# Substitutions in an antibody Fv modeled against a DUF2493 domain-containing protein

Target, a DUF2493 domain-containing protein: MKVLVTGGRNYKNYAEVCRTLGQLYNQYGITLLIHGGADGADKLCDMWAKGVGVHTCRVDALWHHYDLAAGFKRNSVMLLLQPDLVVAFPGGSGTASMVQLAEKANLPIEKVL

Starting Fv, heavy and light chains: VH: EVQLVESGGGLVQPGGSLRLSCAASGFTSDDNLMHWVRQAPGKGLEWVGLINLDLDVSIYDPKFQDRATISADNSKNTAYLQMNSLRAEDTAVYYCARNDKGVVRYWGQGTLVTVSS VL: DIQMTQSPSSLSASVGDRVTITCRASRDIKRRVNWYQQKPGKAPKVLIYYADKLEEGVPSRFSGSGSGTDYTLTISSLQPEDFATYYCLQTYEDSATFGQGTKVEIK

Structure prediction before any mutation:
């Protein structure tokens, strides 16, 4: 299972990250964790994946080149990897925009409370 | 030449809605973000949100998240702002603005919305 | 949720004066700040982008500086056409926030 994660830059709940991703890993396996390289949820999910030996794909946004458009372009690149599931941790407008994009792509989305 | 033209302003009663249009022309397709920005009389600029015209995905300032909807019709090169539950403090000139090379660079002339009983 | 605190809210100056306007972000915005000039009844016009880059056609008396949370717009020698309201705009990542503005008036 390829899992794309998104969430807030201020998200700090590593225990919830471990619980959510750990359950998916134990139940389905995770072959790739895809994230946007931001602080918060992305960083915590990357730490989890490296700790358990799951491969990661980090797609950084080119903020200095595209400014506000950089996040949208980065998110579109992540979808080209054809994730099987999007896991959305609590976050702001950037998380909401990633969820909108995943919905338009008809991807399954697990929203973490 | 690059042009942005807002329309749909006018007088609205409290509790009502506004629906503004922003027609764009002369833009390249490389950076297709359209912003809505408002300015109450004698006050500062306030960012409402944006739409990515290529992806049809919008983001908002949290202050407006619950009552604003930004949409687009790419066949008309037009973005829209819908706001509901209007109050007197929503009286403002509403601008559309567009990115160019990563900068919010081009602005329309603005359209005035007055919310008054 | 990035807040921008712009100061001063207004100032009075004479032609030829050096004017500085500051914006402080609530967190590091990685130089994602633009500066705008707005005259009454007109749309804003970009002067400076990416903290210190001068927009084409803007006079060289305008300059920007700063990093991290603190950013400054400077007008080295104020001209009659520079009496206007100035705004900073942060565009870091997936948000945008204006400062509250600085009105520059003739003394």
């Amino acid at each position: 299972m390829k899992v794309l994660v998104t969430g807030g830059r201020n998200y700090k709940n590593y225990a919830e990250v471990c619980r959510t991703l750990g359950q998916l890993y134990n139940q389905y396996g995770i072959t790739l964790l895809i994230h946007g390289g931001a602080d918060g949820a992305d960083k915590l999910c990357d730490m989890w994946a490296k700790g358990v030996g799951v491969h990661t794909c980090r797609v950084d946004a080119l903020w200095h080149h595209y400014d506000l458009a950089a996040g949208f372009k980065r998110n579109s690149v992540m979808l080209l990897l054809q994730p099987d599931l999007v896991v959305a941790f609590p976050g702001g407008s950037g998380t909401a925009s990633m969820v909108q994009l995943a919905e338009k792509a008809n991807l399954p989305i697990e929203k973490v409370l | 030449e690059v042009q942005l033209v807002e329309s749909g302003g006018g007088l609205v009663q409290p509790g009502g809605s506004l629906r503004l249009s922003c027609a764009a022309s002369g833009f390249t397709s490389d950076d297709n973000l359209m912003h809505w920005v408002r300015q109450a009389p004698g006050k500062g600029l306030e960012w409402v949100g944006l739409i990515n015209l290529d992806l049809d995905v919008s983001i908002y300032d949290p202050k407006f998240q619950d009552r604003a909807t930004i949409s687009a019709d790419n066949s008309k090169n037009t973005a829209y702002l819908q706001m509901n539950s209007l109050r007197a403090e929503d009286t403002a000139v509403y601008y559309c603005a567009r990115n160019d090379k990563g900068v919010v660079r081009y602005w329309g002339q603005g359209t005035l919305v007055t919310v008054s009983s | 949720d990035i807040q921008m605190t712009q100061s001063p809210s207004s100032l009075s100056a004479s032609v030829g004066d050096r004017v500085t306007i500051t914006c402080r972000a609530s967190r590091d915005i990685k130089r994602r700040v633009n500066w705008y000039q707005q005259k009454p009844g007109k749309a804003p016009k970009v002067l400076i982008y990416y903290a210190d880059k001068l927009e084409e056609g803007v006079p060289s008396r305008f300059s920007g500086s700063g990093s991290g949370t603190d950013y400054t717009l400077t007008i080295s020698s104020l001209q009659p056409e520079d009496f206007a309201t100035y705004y900073c705009l942060q565009t870091y990542e997936d948000s945008a926030t204006f400062g509250q503005g600085t009105k520059v008036e003739i003394k």

The site is mostly helical, spanning target Trp63 to Ser76 and Ser93 to Lys104, with loop contributions from Arg9, Asp67 and Leu68. In the starting design, the heavy chain covers target Phe72 and reaches Lys104, while the light chain faces Arg9, Trp63 and Asp67. Numbering is sequential along each chain, and residues not labeled heavy or light belong to the target.

All structures and binding outcomes here are predictions from modeling, not measurements. Each variant is built on and compared with the current lead, initially the starting design.

## Light D94P

Light Asp94, in CDR-L3, forms a salt bridge with Arg9 and hydrogen bonds with Ser93 and Gly94. With proline there, predicted binding is essentially unchanged, and the current lead stays.

Proline rests against Ser93 and Gly94, while the backbones of light Tyr92 and light Ser95 bond to Arg9 and Ser93, respectively. These new bonds may offset the lost polar contacts.

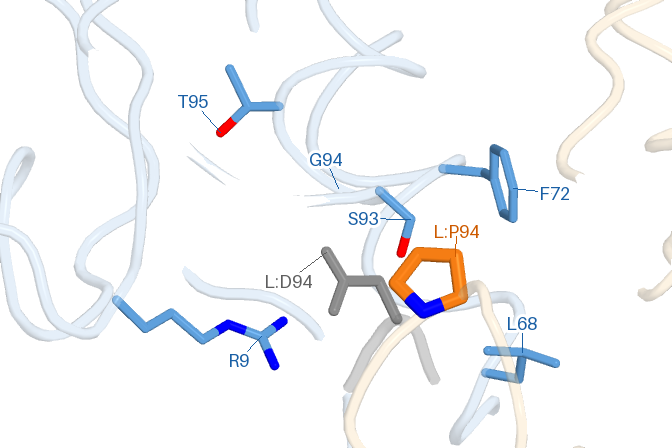
Light D94P is shown near target Arg9, Ser93 and Gly94, with the old side chain gray, the new one orange and target residues blue. Only one of the repeated predictions is pictured each time, with dashes for its possible hydrogen bonds; only those that persist from model to model count as bonds in the text.

## Light R32N

Light Arg32, in CDR-L1, bonds to the Trp63 backbone, lies against His64 and pairs with Asp67. The asparagine variant outperforms the starting design in silico and becomes the current lead.

Asparagine only grazes those residues, so new contacts do not explain the gain. Arginine may be costly to accommodate here, since burying a long, charged side chain can outweigh a salt bridge.

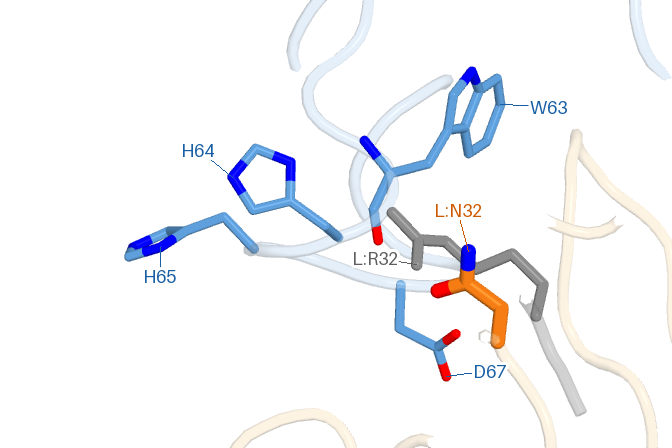
Light R32N is shown with target Trp63, His64, His65 and Asp67.

## Heavy G102I + light Y92F

Heavy Gly102, in CDR-H3, scarcely reaches Asp67, and light Tyr92, in CDR-L3, lies against Trp63. The pair of substitutions is computed to be favorable, and both are carried forward.

Isoleucine packs against Tyr66 and Asp67, phenylalanine keeps the Trp63 contact, and heavy Asp31 gains a salt bridge to Lys73. Filling the space beside glycine is a plausible benefit, although neither substitution is tested alone.

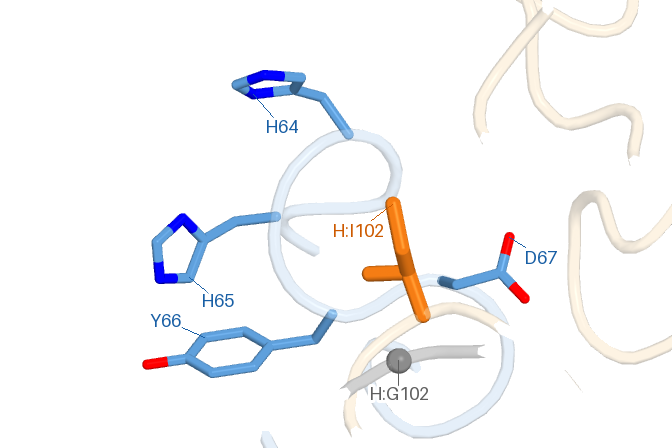
Heavy G102I is shown with target His64, His65, Tyr66 and Asp67.

## Heavy D56N + light N32R + light T91N

Heavy Asp56, in CDR-H2, holds Lys104 through a salt bridge and a backbone hydrogen bond. Light Asn32 makes little contact, while light Thr91 bonds to Asp67 and touches Leu68. Predicted binding is sharply reduced, and the variant is set aside.

No reliable bound arrangement emerges. Neutralizing the partner of Lys104, restoring the arginine or disturbing the bond to Asp67 could each contribute.

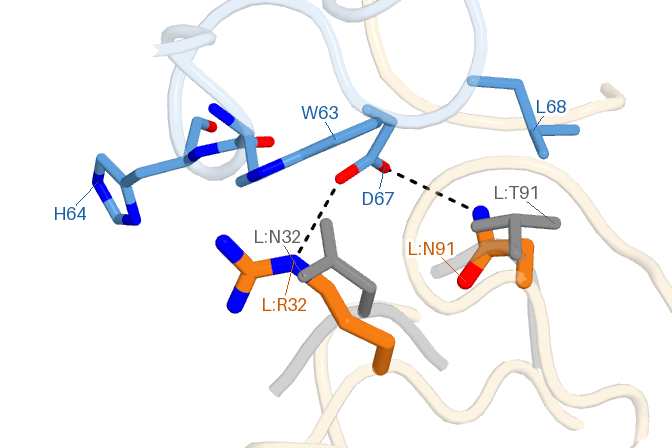
Light N32R + T91N is shown with target Trp63, His64, Asp67 and Leu68.

## Heavy S58A

Heavy Ser58, in CDR-H2, bonds to Gln100 through its backbone. Alanine performs about equally in silico, so the current lead keeps serine.

The hydrogen bond persists, as expected for a main-chain interaction. The hydroxyl appears dispensable.

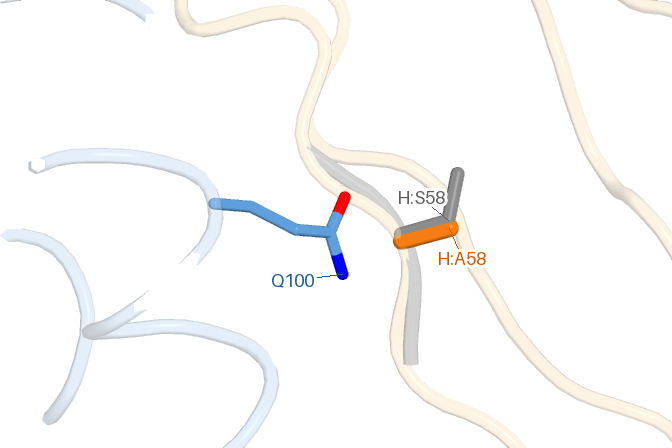
Heavy S58A is shown beside target Gln100.

## Heavy L55G

Heavy Leu55, in CDR-H2, sits against Phe72 and Leu101. Glycine is computed to be strongly unfavorable and is not adopted.

Only a faint contact with Lys104 remains at this position, and heavy Val57 loses its own contact with that lysine. Removing leucine probably uncovers a hydrophobic patch and may loosen the loop.

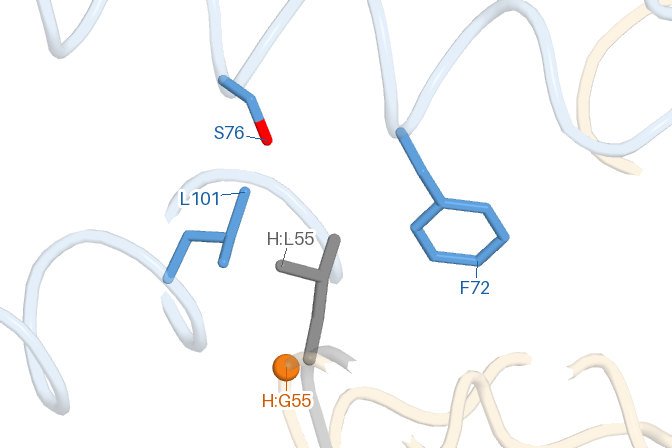
Heavy L55G is shown with target Phe72, Ser76 and Leu101.

## Heavy V57F

Heavy Val57 nestles among Phe72, Ser97, Gln100, Leu101 and Lys104. The phenylalanine variant underperforms by a wide margin in silico, and valine stays.

The model cannot place the complex with confidence. An aromatic ring is probably too large for a recess that valine already fills.

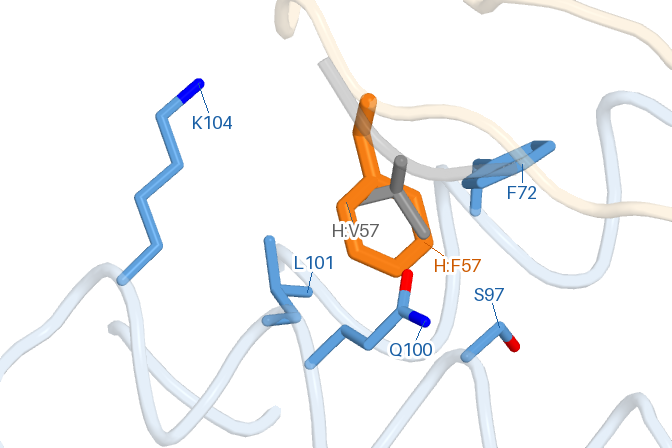
Heavy V57F is shown among target Phe72, Ser97, Gln100, Leu101 and Lys104.

## Heavy L55V + heavy D56E + light D94S

Heavy Leu55 covers Phe72 and Leu101, heavy Asp56 pairs with Lys104, and light Asp94 engages Arg9, Ser93 and Gly94. Together the substitutions greatly reduce predicted binding, and none is kept.

Valine retains Leu101 but misses Phe72, glutamate hardly meets Lys104, and serine makes only glancing contacts. The blame cannot be divided, but the glutamate illustrates that keeping a charge need not preserve a salt bridge.

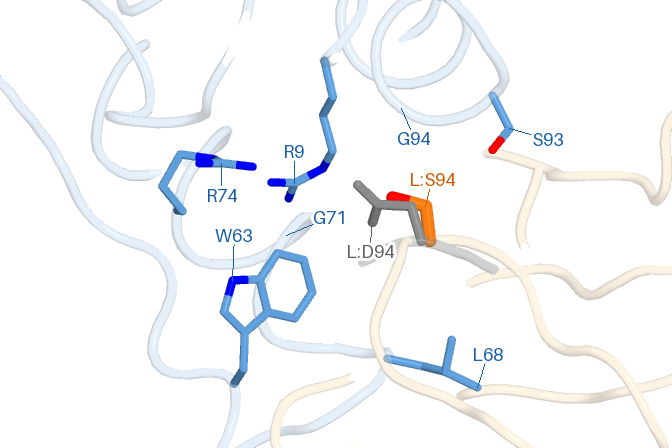
Light D94S is shown with nearby target residues including Arg9, Leu68, Ser93 and Gly94.

## Heavy V57M

Methionine replaces heavy Val57 in the recess between Phe72 and the helix bearing Ser97 to Lys104. This is computed to be highly unfavorable, leaving the current lead in place.

Methionine touches the same residues, but its neighbors suffer: heavy Leu55 loses Leu101, heavy Asp56 no longer packs against Lys104, and heavy Ser58 loses its bond to Gln100. The longer side chain likely props the loop away, consistent with the phenylalanine result.

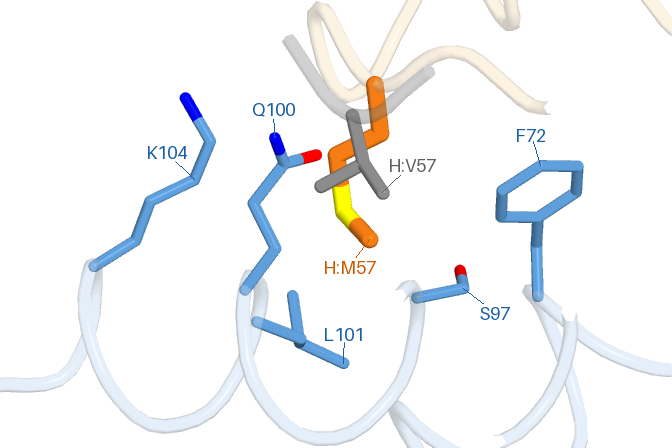
Heavy V57M is shown among target Phe72, Ser97, Gln100, Leu101 and Lys104.

## Heavy L33V

Heavy Leu33, in CDR-H1, contacts Leu68, Ala69 and Phe72. Predicted binding is much reduced with valine, which is not carried forward.

The variant yields no dependable model of the complex. Valine is shorter and branches closer to the backbone, so it may fail to span this nonpolar surface.

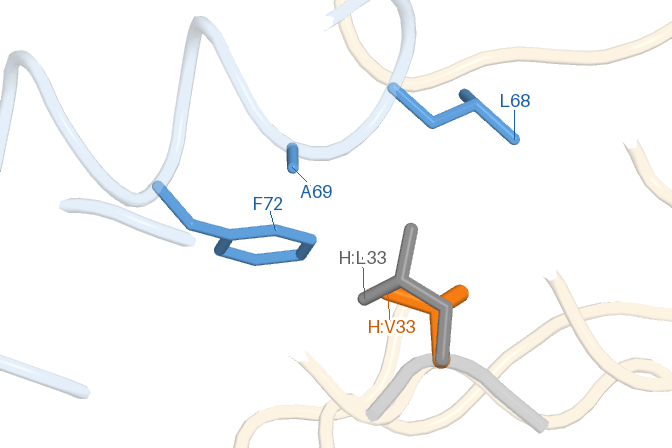
Heavy L33V is shown with target Leu68, Ala69 and Phe72.

## Heavy I59P + heavy I102Y + light N32Y

Heavy Ile59 touches Ser93, heavy Ile102 lies against Tyr66 and Asp67, and light Asn32 skims Trp63, His64 and Asp67. The combination heavily underperforms in silico and is discarded.

Its binding mode is uncertain. Proline could distort the strand at the end of CDR-H2, and the tyrosines could crowd the surface around Asp67, but these possibilities are not separated.

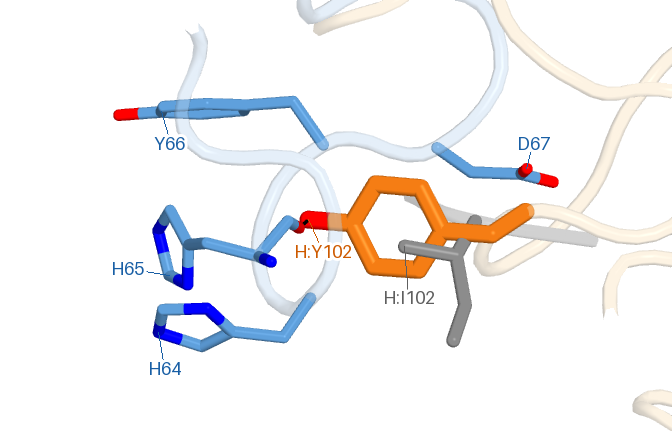
Heavy I102Y is shown with target His64, His65, Tyr66 and Asp67.

## Heavy I102N + light T91P

Heavy Ile102 rests on Tyr66 and Asp67, while light Thr91 bonds to Asp67 and touches Leu68. Predicted binding is reduced, so the current lead stands.

Asparagine bonds to the His65 backbone and contacts His65 and Tyr66, but leaves Asp67. Proline touches Asp67 and Leu68 yet cannot donate a hydrogen bond. Poorer support for Asp67 from either substitution may explain the decline.

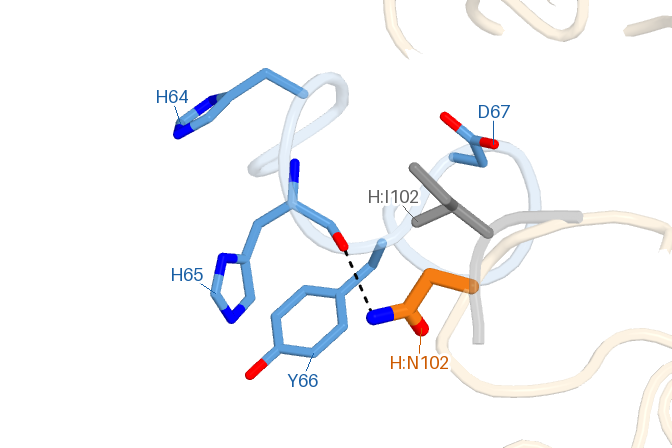
Heavy I102N is shown with target His64, His65, Tyr66 and Asp67.

## Heavy D100S + light K30R + light N32H

Heavy Asp100 and light Lys30 have no persistent target contact, and light Asn32 only brushes the Trp63 region. Predicted binding is improved, and this variant becomes the current lead.

Light His32 packs against Trp63 and Asp67 and hydrogen bonds to the latter. Light Arg30 grazes Trp63, heavy Ser100 stays out of contact, and the salt bridge from heavy Asp31 to Lys73 disappears. The compact, polar histidine ring offers the most visible explanation, though its effect is not isolated.

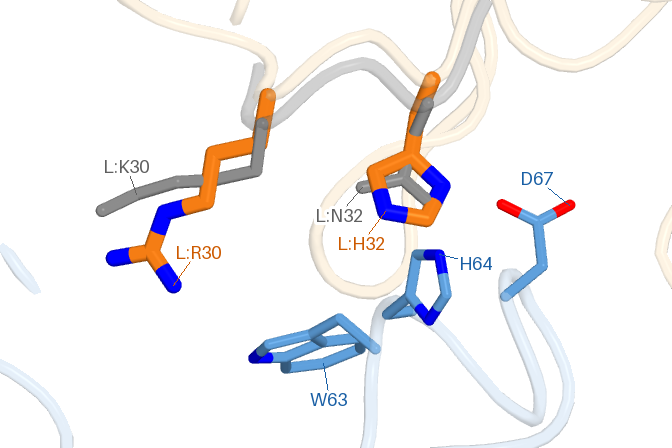
Light N32H + K30R is shown with target Trp63, His64 and Asp67.

## Heavy S100D + heavy V104I + light H32R

Heavy Ser100 and heavy Val104 make no lasting contact with the target, whereas light His32 engages Trp63 and Asp67. These substitutions are computed to be strongly unfavorable and are dropped.

The heavy positions remain out of contact. Arginine reaches Trp63 and His64 but not Asp67, while heavy Ile102 loses Tyr66, and light Phe92 and light Asp94 lose Trp63. This fits the idea that arginine sits poorly here, although indirect effects from CDR-H3 remain possible.

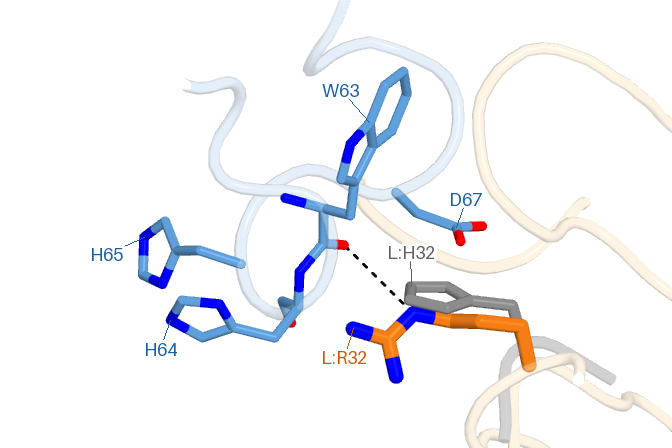
Light H32R is shown with target Trp63, His64, His65 and Asp67.

## Heavy N52I + heavy I59F + light F92I

Heavy Asn52, in CDR-H2, contacts Phe72, heavy Ile59 contacts Ser93, and light Phe92 contacts Trp63. In silico the variant underperforms severely, and the current lead is retained.

No trustworthy complex is obtained. Crowding near Phe72 or Ser93 and loss of the ring beside Trp63 are all possible causes.

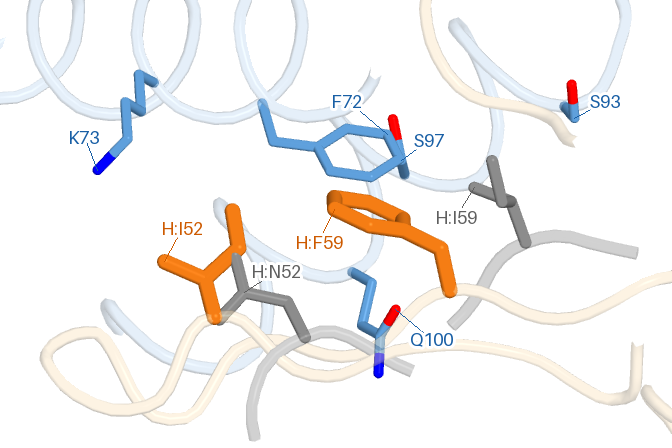
Heavy I59F + N52I is shown with target Phe72, Lys73, Ser93, Ser97 and Gln100.

## Heavy N52D + heavy I59V

Heavy Asn52 and heavy Ile59 meet Phe72 and Ser93, respectively. With aspartate and valine, predicted binding falls steeply, and neither is kept.

Both new residues touch Phe72, but the packing against Ser93 is lost, heavy Val57 leaves Lys104, and light Asp94 rearranges its contacts. A charge beside the nonpolar ring may be costly, or the shorter valine may let the interface shift.

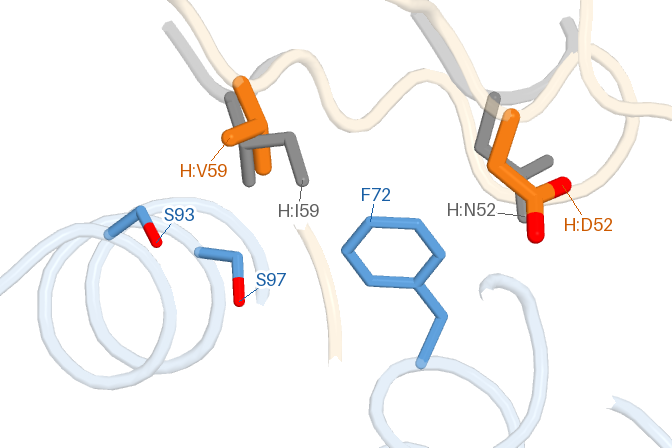
Heavy I59V + N52D is shown with target Phe72, Ser93 and Ser97.

## Light E93G

Light Glu93, in CDR-L3, forms a salt bridge with Arg9 and lies against Trp63. Glycine is computed to be very unfavorable, so glutamate stays.

Glycine makes only marginal contacts, and light Asp94 loses both Trp63 and its backbone bond to Ser93. Glutamate probably anchors the loop through charge pairing and packing together.

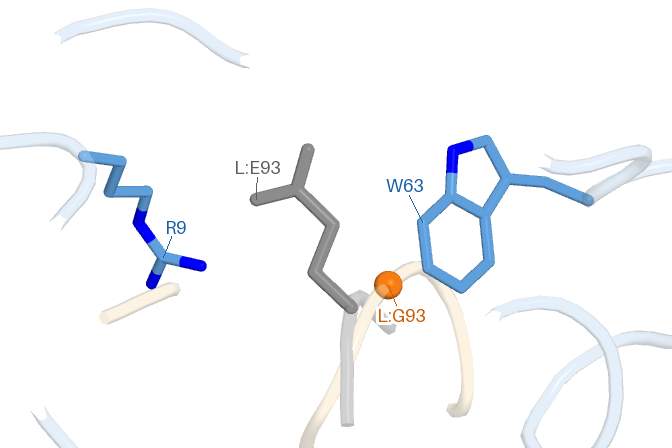
Light E93G is shown with target Arg9 and Trp63.

## Final design

The best design overall comes from the heavy D100S + light K30R + light N32H variant and also carries heavy G102I and light Y92F. It far outperforms the starting design in silico, with a confidently modeled interface.

Final sequences: VH: EVQLVESGGGLVQPGGSLRLSCAASGFTSDDNLMHWVRQAPGKGLEWVGLINLDLDVSIYDPKFQDRATISADNSKNTAYLQMNSLRAEDTAVYYCARNSKIVVRYWGQGTLVTVSS VL: DIQMTQSPSSLSASVGDRVTITCRASRDIRRHVNWYQQKPGKAPKVLIYYADKLEEGVPSRFSGSGSGTDYTLTISSLQPEDFATYYCLQTFEDSATFGQGTKVEIK

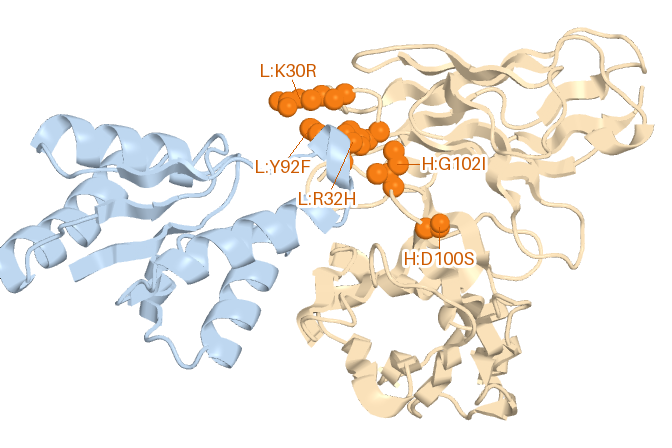
The whole final complex is shown with the target pale blue, the binder pale orange and side chains that differ from the start as orange spheres.

## What the predictions favor

The predictions favor closely fitted nonpolar side chains around Phe72 and Leu101: leucine at heavy 33 and 55, and compact valine at heavy 57. Shortening those leucines or enlarging the valine is strongly disfavored. Heavy Asn52, Asp56 and Ile59 appear worth keeping, although they are changed only in combinations.

Around Trp63, Tyr66 and Asp67, the favored set is heavy Ile102, an aromatic ring at light 92, and hydrogen-bonding light His32 and Thr91. Arginine at light 32 is best avoided, even though it can form a salt bridge.

Acidic partners suit the basic residues flanking the site, with light Glu93 meeting Arg9 and heavy Asp56 meeting Lys104. Heavy 58 tolerates alanine, and light 94 tolerates proline in the starting design. Overall, the models favor keeping the heavy-chain hydrophobic cluster intact while refining the fit around Asp67.